Student: The target is a DUF4286 domain-containing protein from Dysgonomonas: MIIFNTTFHVEDEVCNDYIRFIKDVYIIKATSSGFLHEPRFARIHAQHEESGTSYSLQFKVKNVDTLNHWYAIEGEALQKELTSLFGNKALGFVTLLEEISL

The starting binder is a nanobody, numbered sequentially along its chain: DVQLVESGGGLVQPGGSLRLSCAASGFTDSTNGMGWFRQAPGKEREFIGAINVGGRIPFYAVSVKGRFTISRDNSKNTLYLQMNSLRPEDTAVYYCAAGTLPFAYKAEDYDYWGQGTLVTVSS

In silico complex, binder last:
Amino acid sequence: MIIFNTTFHVEDEVCNDYIRFIKDVYIIKATSSGFLHEPRFARIHAQHEESGTSYSLQFKVKNVDTLNHWYAIEGEALQKELTSLFGNKALGFVTLLEEISL
Amino acid sequence: DVQLVESGGGLVQPGGSLRLSCAASGFTDSTNGMGWFRQAPGKEREFIGAINVGGRIPFYAVSVKGRFTISRDNSKNTLYLQMNSLRPEDTAVYYCAAGTLPFAYKAEDYDYWGQGTLVTVSS
Repeated sequence: MIIFNTTFHVEDEVCNDYIRFIKDVYIIKATSSGFLHEPRFARIHAQHEESGTSYSLQFKVKNVDTLNHWYAIEGEALQKELTSLFGNKALGFVTLLEEISL
Repeated sequence: DVQLVESGGGLVQPGGSLRLSCAASGFTDSTNGMGWFRQAPGKEREFIGAINVGGRIPFYAVSVKGRFTISRDNSKNTLYLQMNSLRPEDTAVYYCAAGTLPFAYKAEDYDYWGQGTLVTVSS
């Protein structure tokens, strides 16, 4: 199982709109096809905020091939919608994590 | 045909910064990802990160996040690698690559490669 993690750096002026969009639109659409599941959305703790706030958005997905399939049918459109709304005020980067069984 | 040309390599002191460029041309509708790899002497190519062709969301190897930043200028079809706080172990030939998958981290998943640009970090 792969964890699809996106870390966003979000400027203060759009934080409330960003959180609302992630909760009300992004997560719902991203999980609608069943390829991505178990969403987790969190604020990343920082002792001092010098340039906005960072958030982590995670989903589980079977493997990288499934992730690329989801991106082709749905994910690219979602990413374009996020960029259209927030531009450079909510910049994300992806890391892929391999789940290690406990 | 897809063509990739890296530039911006050179000699830099430890702690320094360097910005690499990859000029790209000949993209088709099936070209969806561009990435950076590096190869130190005697080692295999190491994935650094990638970005989708239309996108603003880069994908990084966990080991390099925080010091290296990937960006793309869609209007110029140019991929950038900003390297900060450089260390001698960052010495390598840096390669630009392109392929059909936005989330690919293995060299075998990339179809097109540049010639490479040498970065030497030495005092």

How does it sit on the target?

Tutor: All the structures and outcomes we discuss are computed predictions, plausible but untested by experiment. Binder P58 in CDR2 and Y60 in the framework form backbone-to-backbone hydrogen bonds with V94, on a strand of the target. Both also rest against target F93, as does binder K65. Binder I57 touches target Q79, F93 and V94, while binder F59 covers target V94 and L96.

In CDR3, F103 nestles among target F4, L67, N68, Y71 and V94, between helix and strands, and its backbone hydrogen-bonds to N68. Binder L101, P102 and Y105 lie along the helix, and binder N52 hydrogen-bonds to target Y71.

Student: The first step is the binder mutation I57L. Does it give the target a stronger partner?

Tutor: Yes, a stronger one is predicted, and it becomes the incumbent, the design that later mutations build on and are compared with. Leucine keeps target Q79 and V94 but leaves F93, and binder P102 slips away from target N68. Those losses don't explain the gain. Perhaps moving the side chain's branch farther from the backbone allows a more comfortable fit.

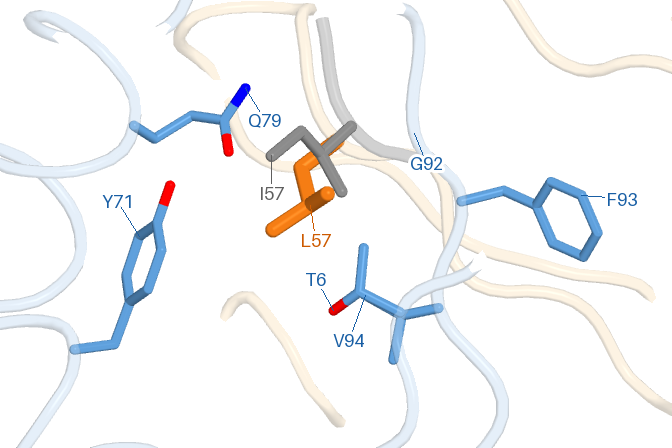
I57L near target Q79, F93 and V94, with the old side chain gray, the new one orange and target residues blue. In every panel, a dashed line is a polar contact in that particular model; some don't hold up in repeat predictions, and the text doesn't count them.

Student: Could N32R cost the binder some of its grip?

Tutor: No, the modelled grip stays about as before, so the incumbent is unchanged. This CDR1 asparagine has no lasting contact, whereas arginine reaches target E76 and forms a salt bridge. Charged groups give up favorable interactions with water when they pair, which may cancel the benefit.

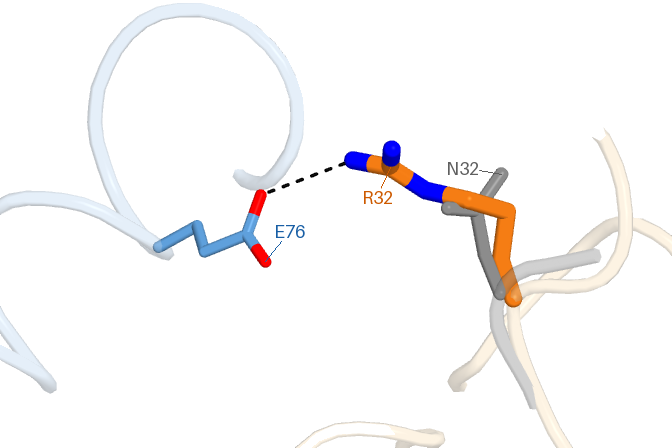
N32R shown with target E76.

Student: What is the expected effect of R56G on binding?

Tutor: Essentially none is expected, and the mutation is set aside. The CDR2 arginine lies against target T83 and hydrogen-bonds to N88, and glycine does neither. Binder F59 also leaves target L96, and binder Y60 loses its backbone bond. In possible compensation, binder N52, L57 and P102 settle against target Y71, G92 and N68, respectively.

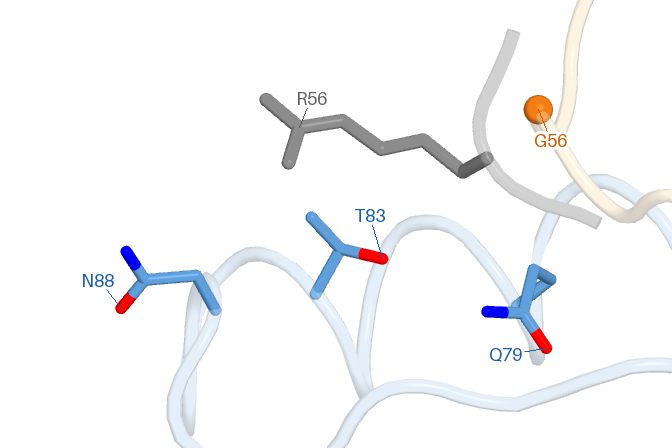
R56G with target Q79, T83 and N88.

Student: Does F103Y make a stronger partner than the incumbent?

Tutor: No, a weaker one is predicted, so phenylalanine stays. Tyrosine keeps the same neighbors and adds a hydrogen bond to target Q79. Small gains appear in CDR2, but binder Y60 loses its backbone bond to target V94. Fitting a hydroxyl into this largely nonpolar site may cost more than the new bond repays.

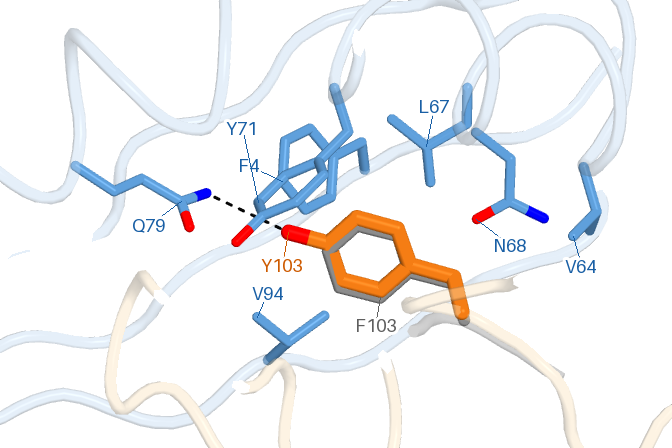
F103Y among target F4, L67, N68, Y71, Q79 and V94.

Student: Could N32R, G55S and R56G together loosen the grip?

Tutor: No, the predicted grip tightens, and all three join L57 in the incumbent. Binder R32 pairs with target E76. Where binder G55 had no stable contact, serine hydrogen-bonds to target Y71, leans on Q79 and makes a backbone hydrogen bond to E76. Binder G54 gains a backbone bond to E76 too, while position 56 gives up target T83 and N88.

N32R and R56G each change little alone, so it is tempting to credit the serine. But G55S is not tested by itself, and it may depend on a flexible glycine beside it.

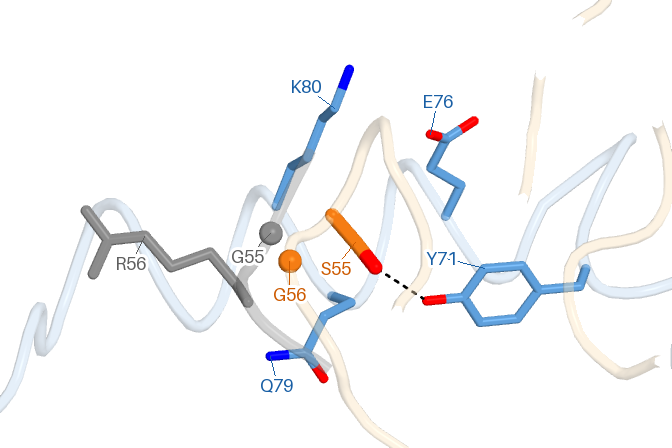
G55S and R56G with target Y71, E76, Q79 and K80, the old binder laid onto the new pose.

Student: What should L101Q do to binding?

Tutor: It is expected to have no real effect, and leucine remains. Both side chains rest against target N68, and glutamine adds a hydrogen bond to it. These amides can bond to water as well, so pairing them may bring little net gain.

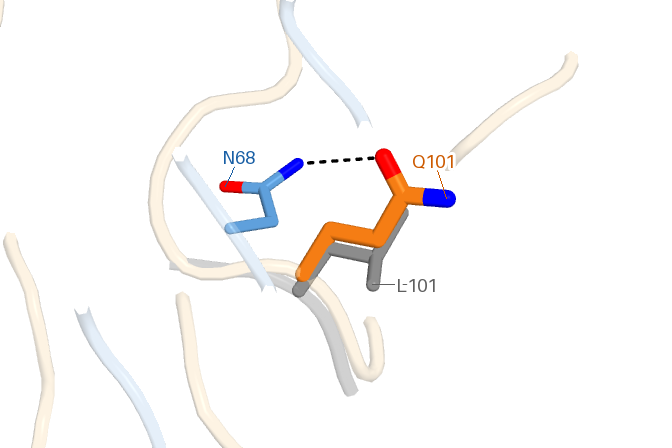
L101Q beside target N68.

Student: Does the target get a stronger partner with P58I?

Tutor: No, the prediction is a weaker one, so proline is retained. Isoleucine preserves this position's backbone bond to target V94 but loses contact with F93. The backbone bonds from binder Y60 and G54 disappear, along with the contact between binder L101 and target N68. Proline's ring may both fit against target F93 and hold CDR2 in a useful shape.

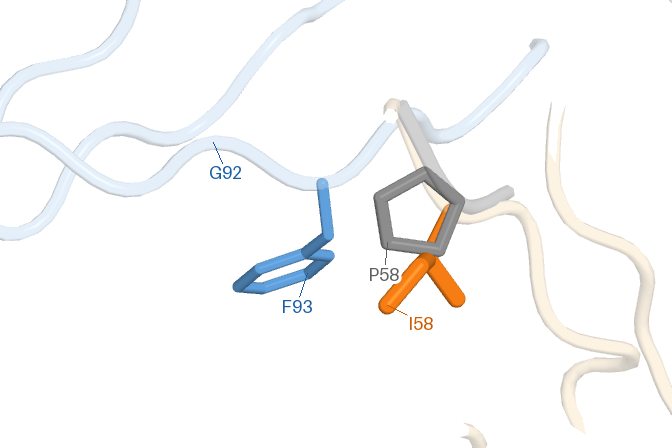
P58I with target G92 and F93.

Student: Could combining P58M, F103L and Y105F cost some grip?

Tutor: Yes, the computed grip loosens, and none is kept. Methionine at 58 also loses target F93. Leucine at 103 holds on to target L67 and Y71 but falls short of F4 and V94. Binder Y105 only grazes target V64, whereas phenylalanine there meets target L96, which binder F59 now leaves. This step alone cannot divide the blame.

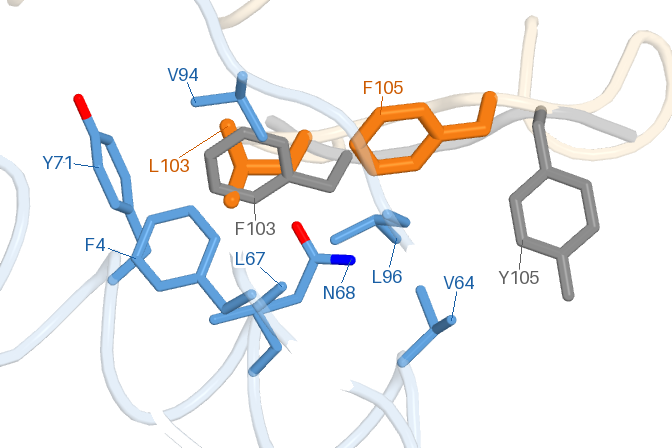
F103L and Y105F with target F4, V64, L67, Y71, V94 and L96.

Student: What is expected from S55G, L57S and F103L together?

Tutor: They are expected to diminish binding greatly, so the incumbent stands. No reliable bound arrangement emerges, leaving no new contacts to interpret. In the incumbent, S55 bonds to target Y71 and E76, while binder L57 and F103 both press against target Y71 and V94. Shrinking all three plausibly removes too much support at once.

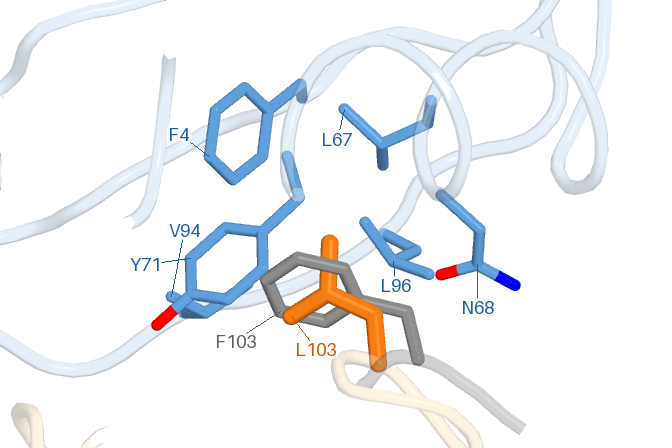
F103L with target F4, L67, N68, Y71, V94 and L96.

Student: Does N52D offer the target a stronger partner?

Tutor: Yes, it is predicted to be stronger, and D52 enters the incumbent. By this stage the asparagine simply rests against target Y71. Aspartate keeps that contact and adds a hydrogen bond, a carboxylate being a good acceptor for a tyrosine hydroxyl. That may outweigh both the nearby negative charge of target E76 and the loss of binder G54's backbone bond to it.

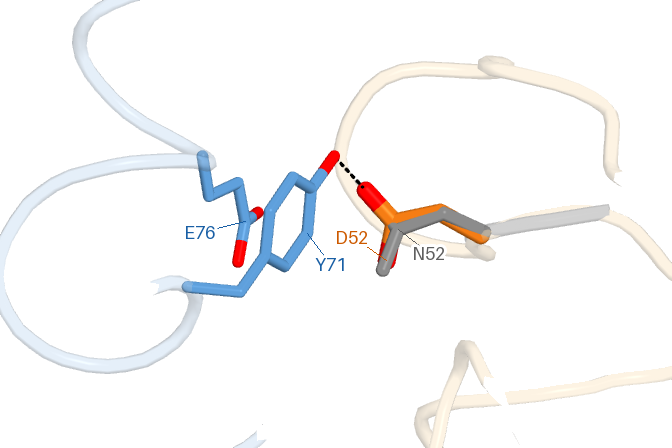
N52D with target Y71 and E76.

Student: Might D52G, F59L and Y105E weaken the binder's hold?

Tutor: Yes, the modelled hold weakens, and the incumbent is kept. Glycine gives up the bond and the packing with target Y71. Leucine at 59 retains target V94 and L96 and adds T95. Glutamate at 105 trades a glancing contact with target V64 for one with L96, putting a charge near a nonpolar side chain. That mismatch or the missing aspartate could matter, but the effects are not separated.

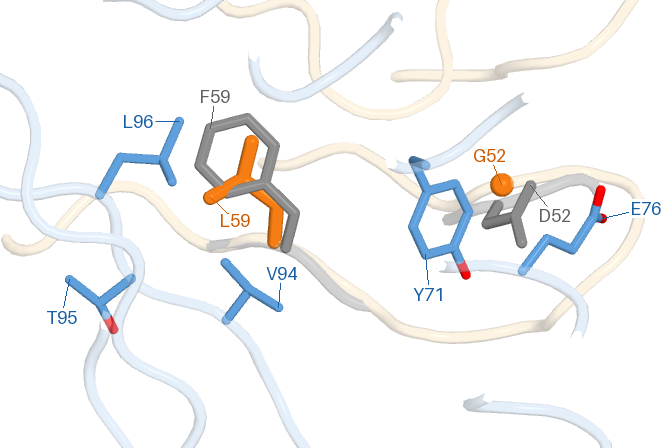
F59L and D52G with target Y71, E76, V94, T95 and L96.

Student: How is F103H expected to affect binding?

Tutor: It is expected to diminish binding sharply, and it is dropped. Phenylalanine fills the space bordered by target F4, L67, Y71 and V94, whereas the histidine variant cannot be placed on the target with any certainty. Histidine is aromatic too, but probably too small and polar for these surroundings.

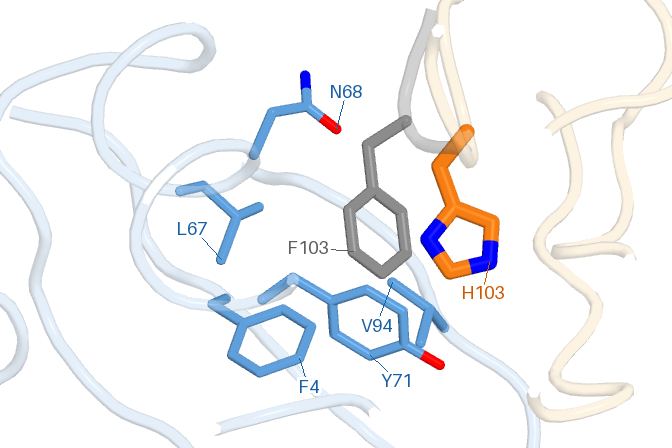
F103H laid onto the earlier design's pose, with target F4, L67, N68, Y71 and V94.

Student: Is the binder a stronger partner with R32K?

Tutor: No, a roughly equivalent one is predicted, so arginine stays. Lysine keeps the positive charge but loses the salt bridge to target E76 and finds no other regular contact. Together with the lone N32R step, this suggests that the bridge contributes little.

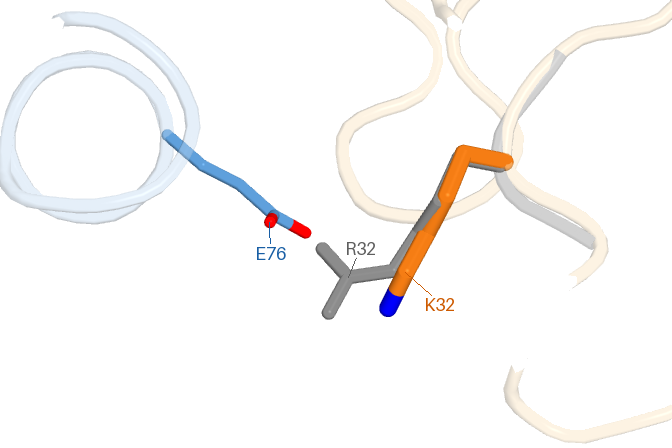
R32K shown with target E76.

Student: Could G54N take away some grip?

Tutor: No, the predicted grip is much the same, and glycine remains. It just brushes target E76 and K80, while asparagine lies against E76 and hydrogen-bonds to it. There seems to be room for a side chain, but as with L101Q, an extra polar contact brings no evident advantage.

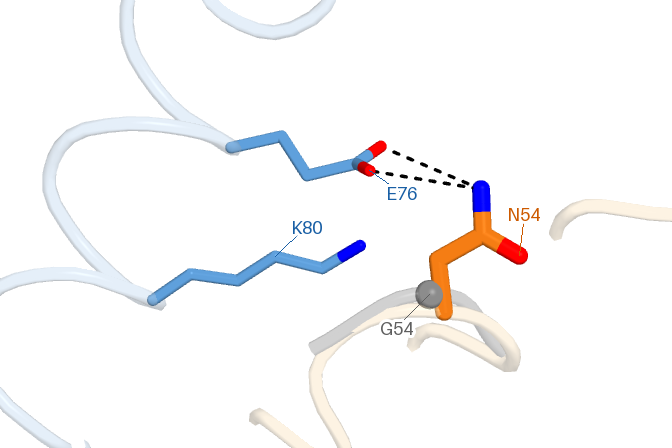
G54N with target E76 and K80.

Student: What is the expected effect of F103L alone?

Tutor: Binding is expected to fall steeply, so the incumbent holds. Leucine retains target L67 and Y71 and the backbone bond to N68, but its packing with F4, N68 and V94 is gone. Being hydrophobic is apparently insufficient: the site seems to need the reach of a phenyl ring to span helix and strands. This mutation may therefore have contributed to both earlier setbacks that included it.

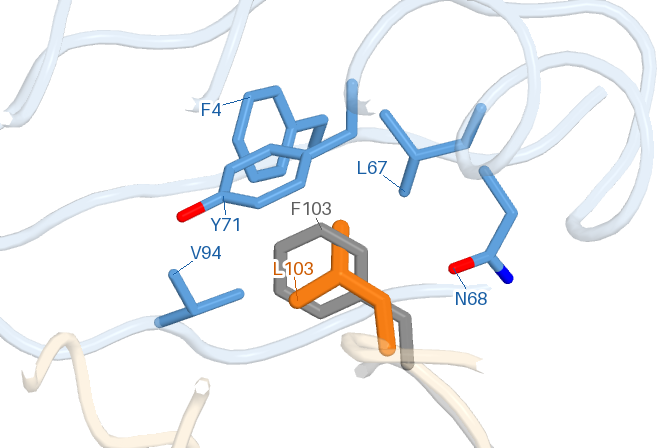
F103L among target F4, L67, N68, Y71 and V94.

Student: Does L57F give the target a stronger partner?

Tutor: No, a far weaker one is predicted, and leucine is kept. The ring still touches target Q79, but exchanges Y71 and V94 for T6, F8, L91 and G92. Binder S55 loses its hydrogen bond to target Y71, and binder Y60 its backbone bond to target V94. The bulkier residue probably finds room by pulling CDR2 out of position.

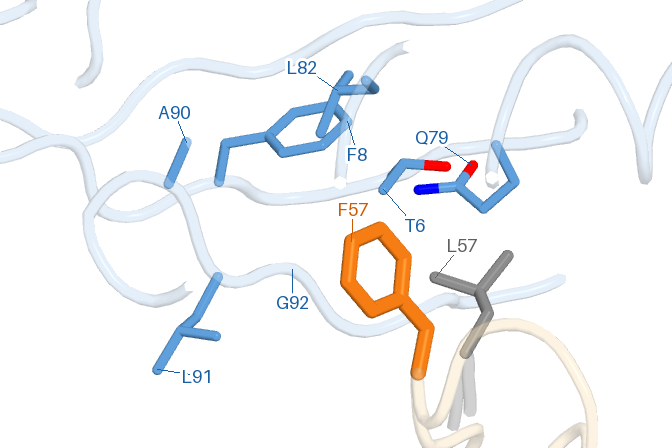
L57F with target T6, F8, Q79, L91 and G92.

Student: Which design ranks best overall?

Tutor: The incumbent with N32R, N52D, G55S, R56G and I57L. Its predicted binding is far better than that of the start, and its interface is modelled with confidence.

Its sequence is: DVQLVESGGGLVQPGGSLRLSCAASGFTDSTRGMGWFRQAPGKEREFIGAIDVGSGLPFYAVSVKGRFTISRDNSKNTLYLQMNSLRPEDTAVYYCAAGTLPFAYKAEDYDYWGQGTLVTVSS

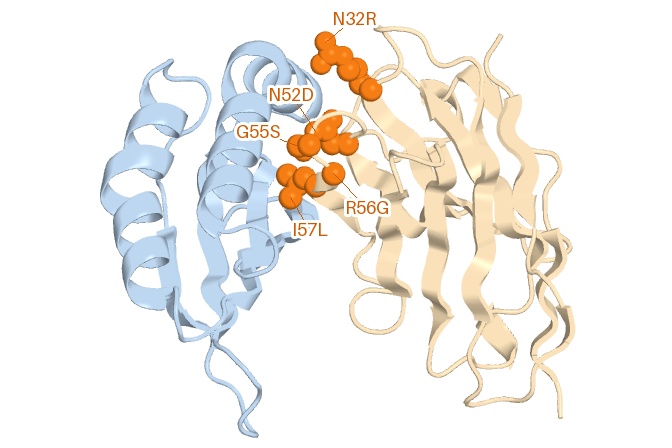
The whole final complex, with the target pale blue, the binder pale orange and side chains that differ from the start as orange spheres.

Student: So what does this target want from a binder?

Tutor: The predictions favor closely fitted hydrophobic residues. At binder position 103 they prefer phenylalanine, spanning target F4, L67, Y71 and V94, and at 57 they prefer leucine. They also favor proline at 58, resting on target F93 and joining binder Y60 in backbone bonds to target V94, with binder F59 packed alongside.

Around target Y71, they favor small hydrogen-bonding side chains: aspartate at binder 52, and serine at 55 in the company of R32 and G56. Extra polar contacts from binder positions 32, 54 or 101 make little difference individually.

They disfavor leucine, histidine or tyrosine at 103, a bulky ring at 57, and giving up the proline at 58. A new contact seems worth little if it disturbs the hydrophobic fit or the backbone pairing.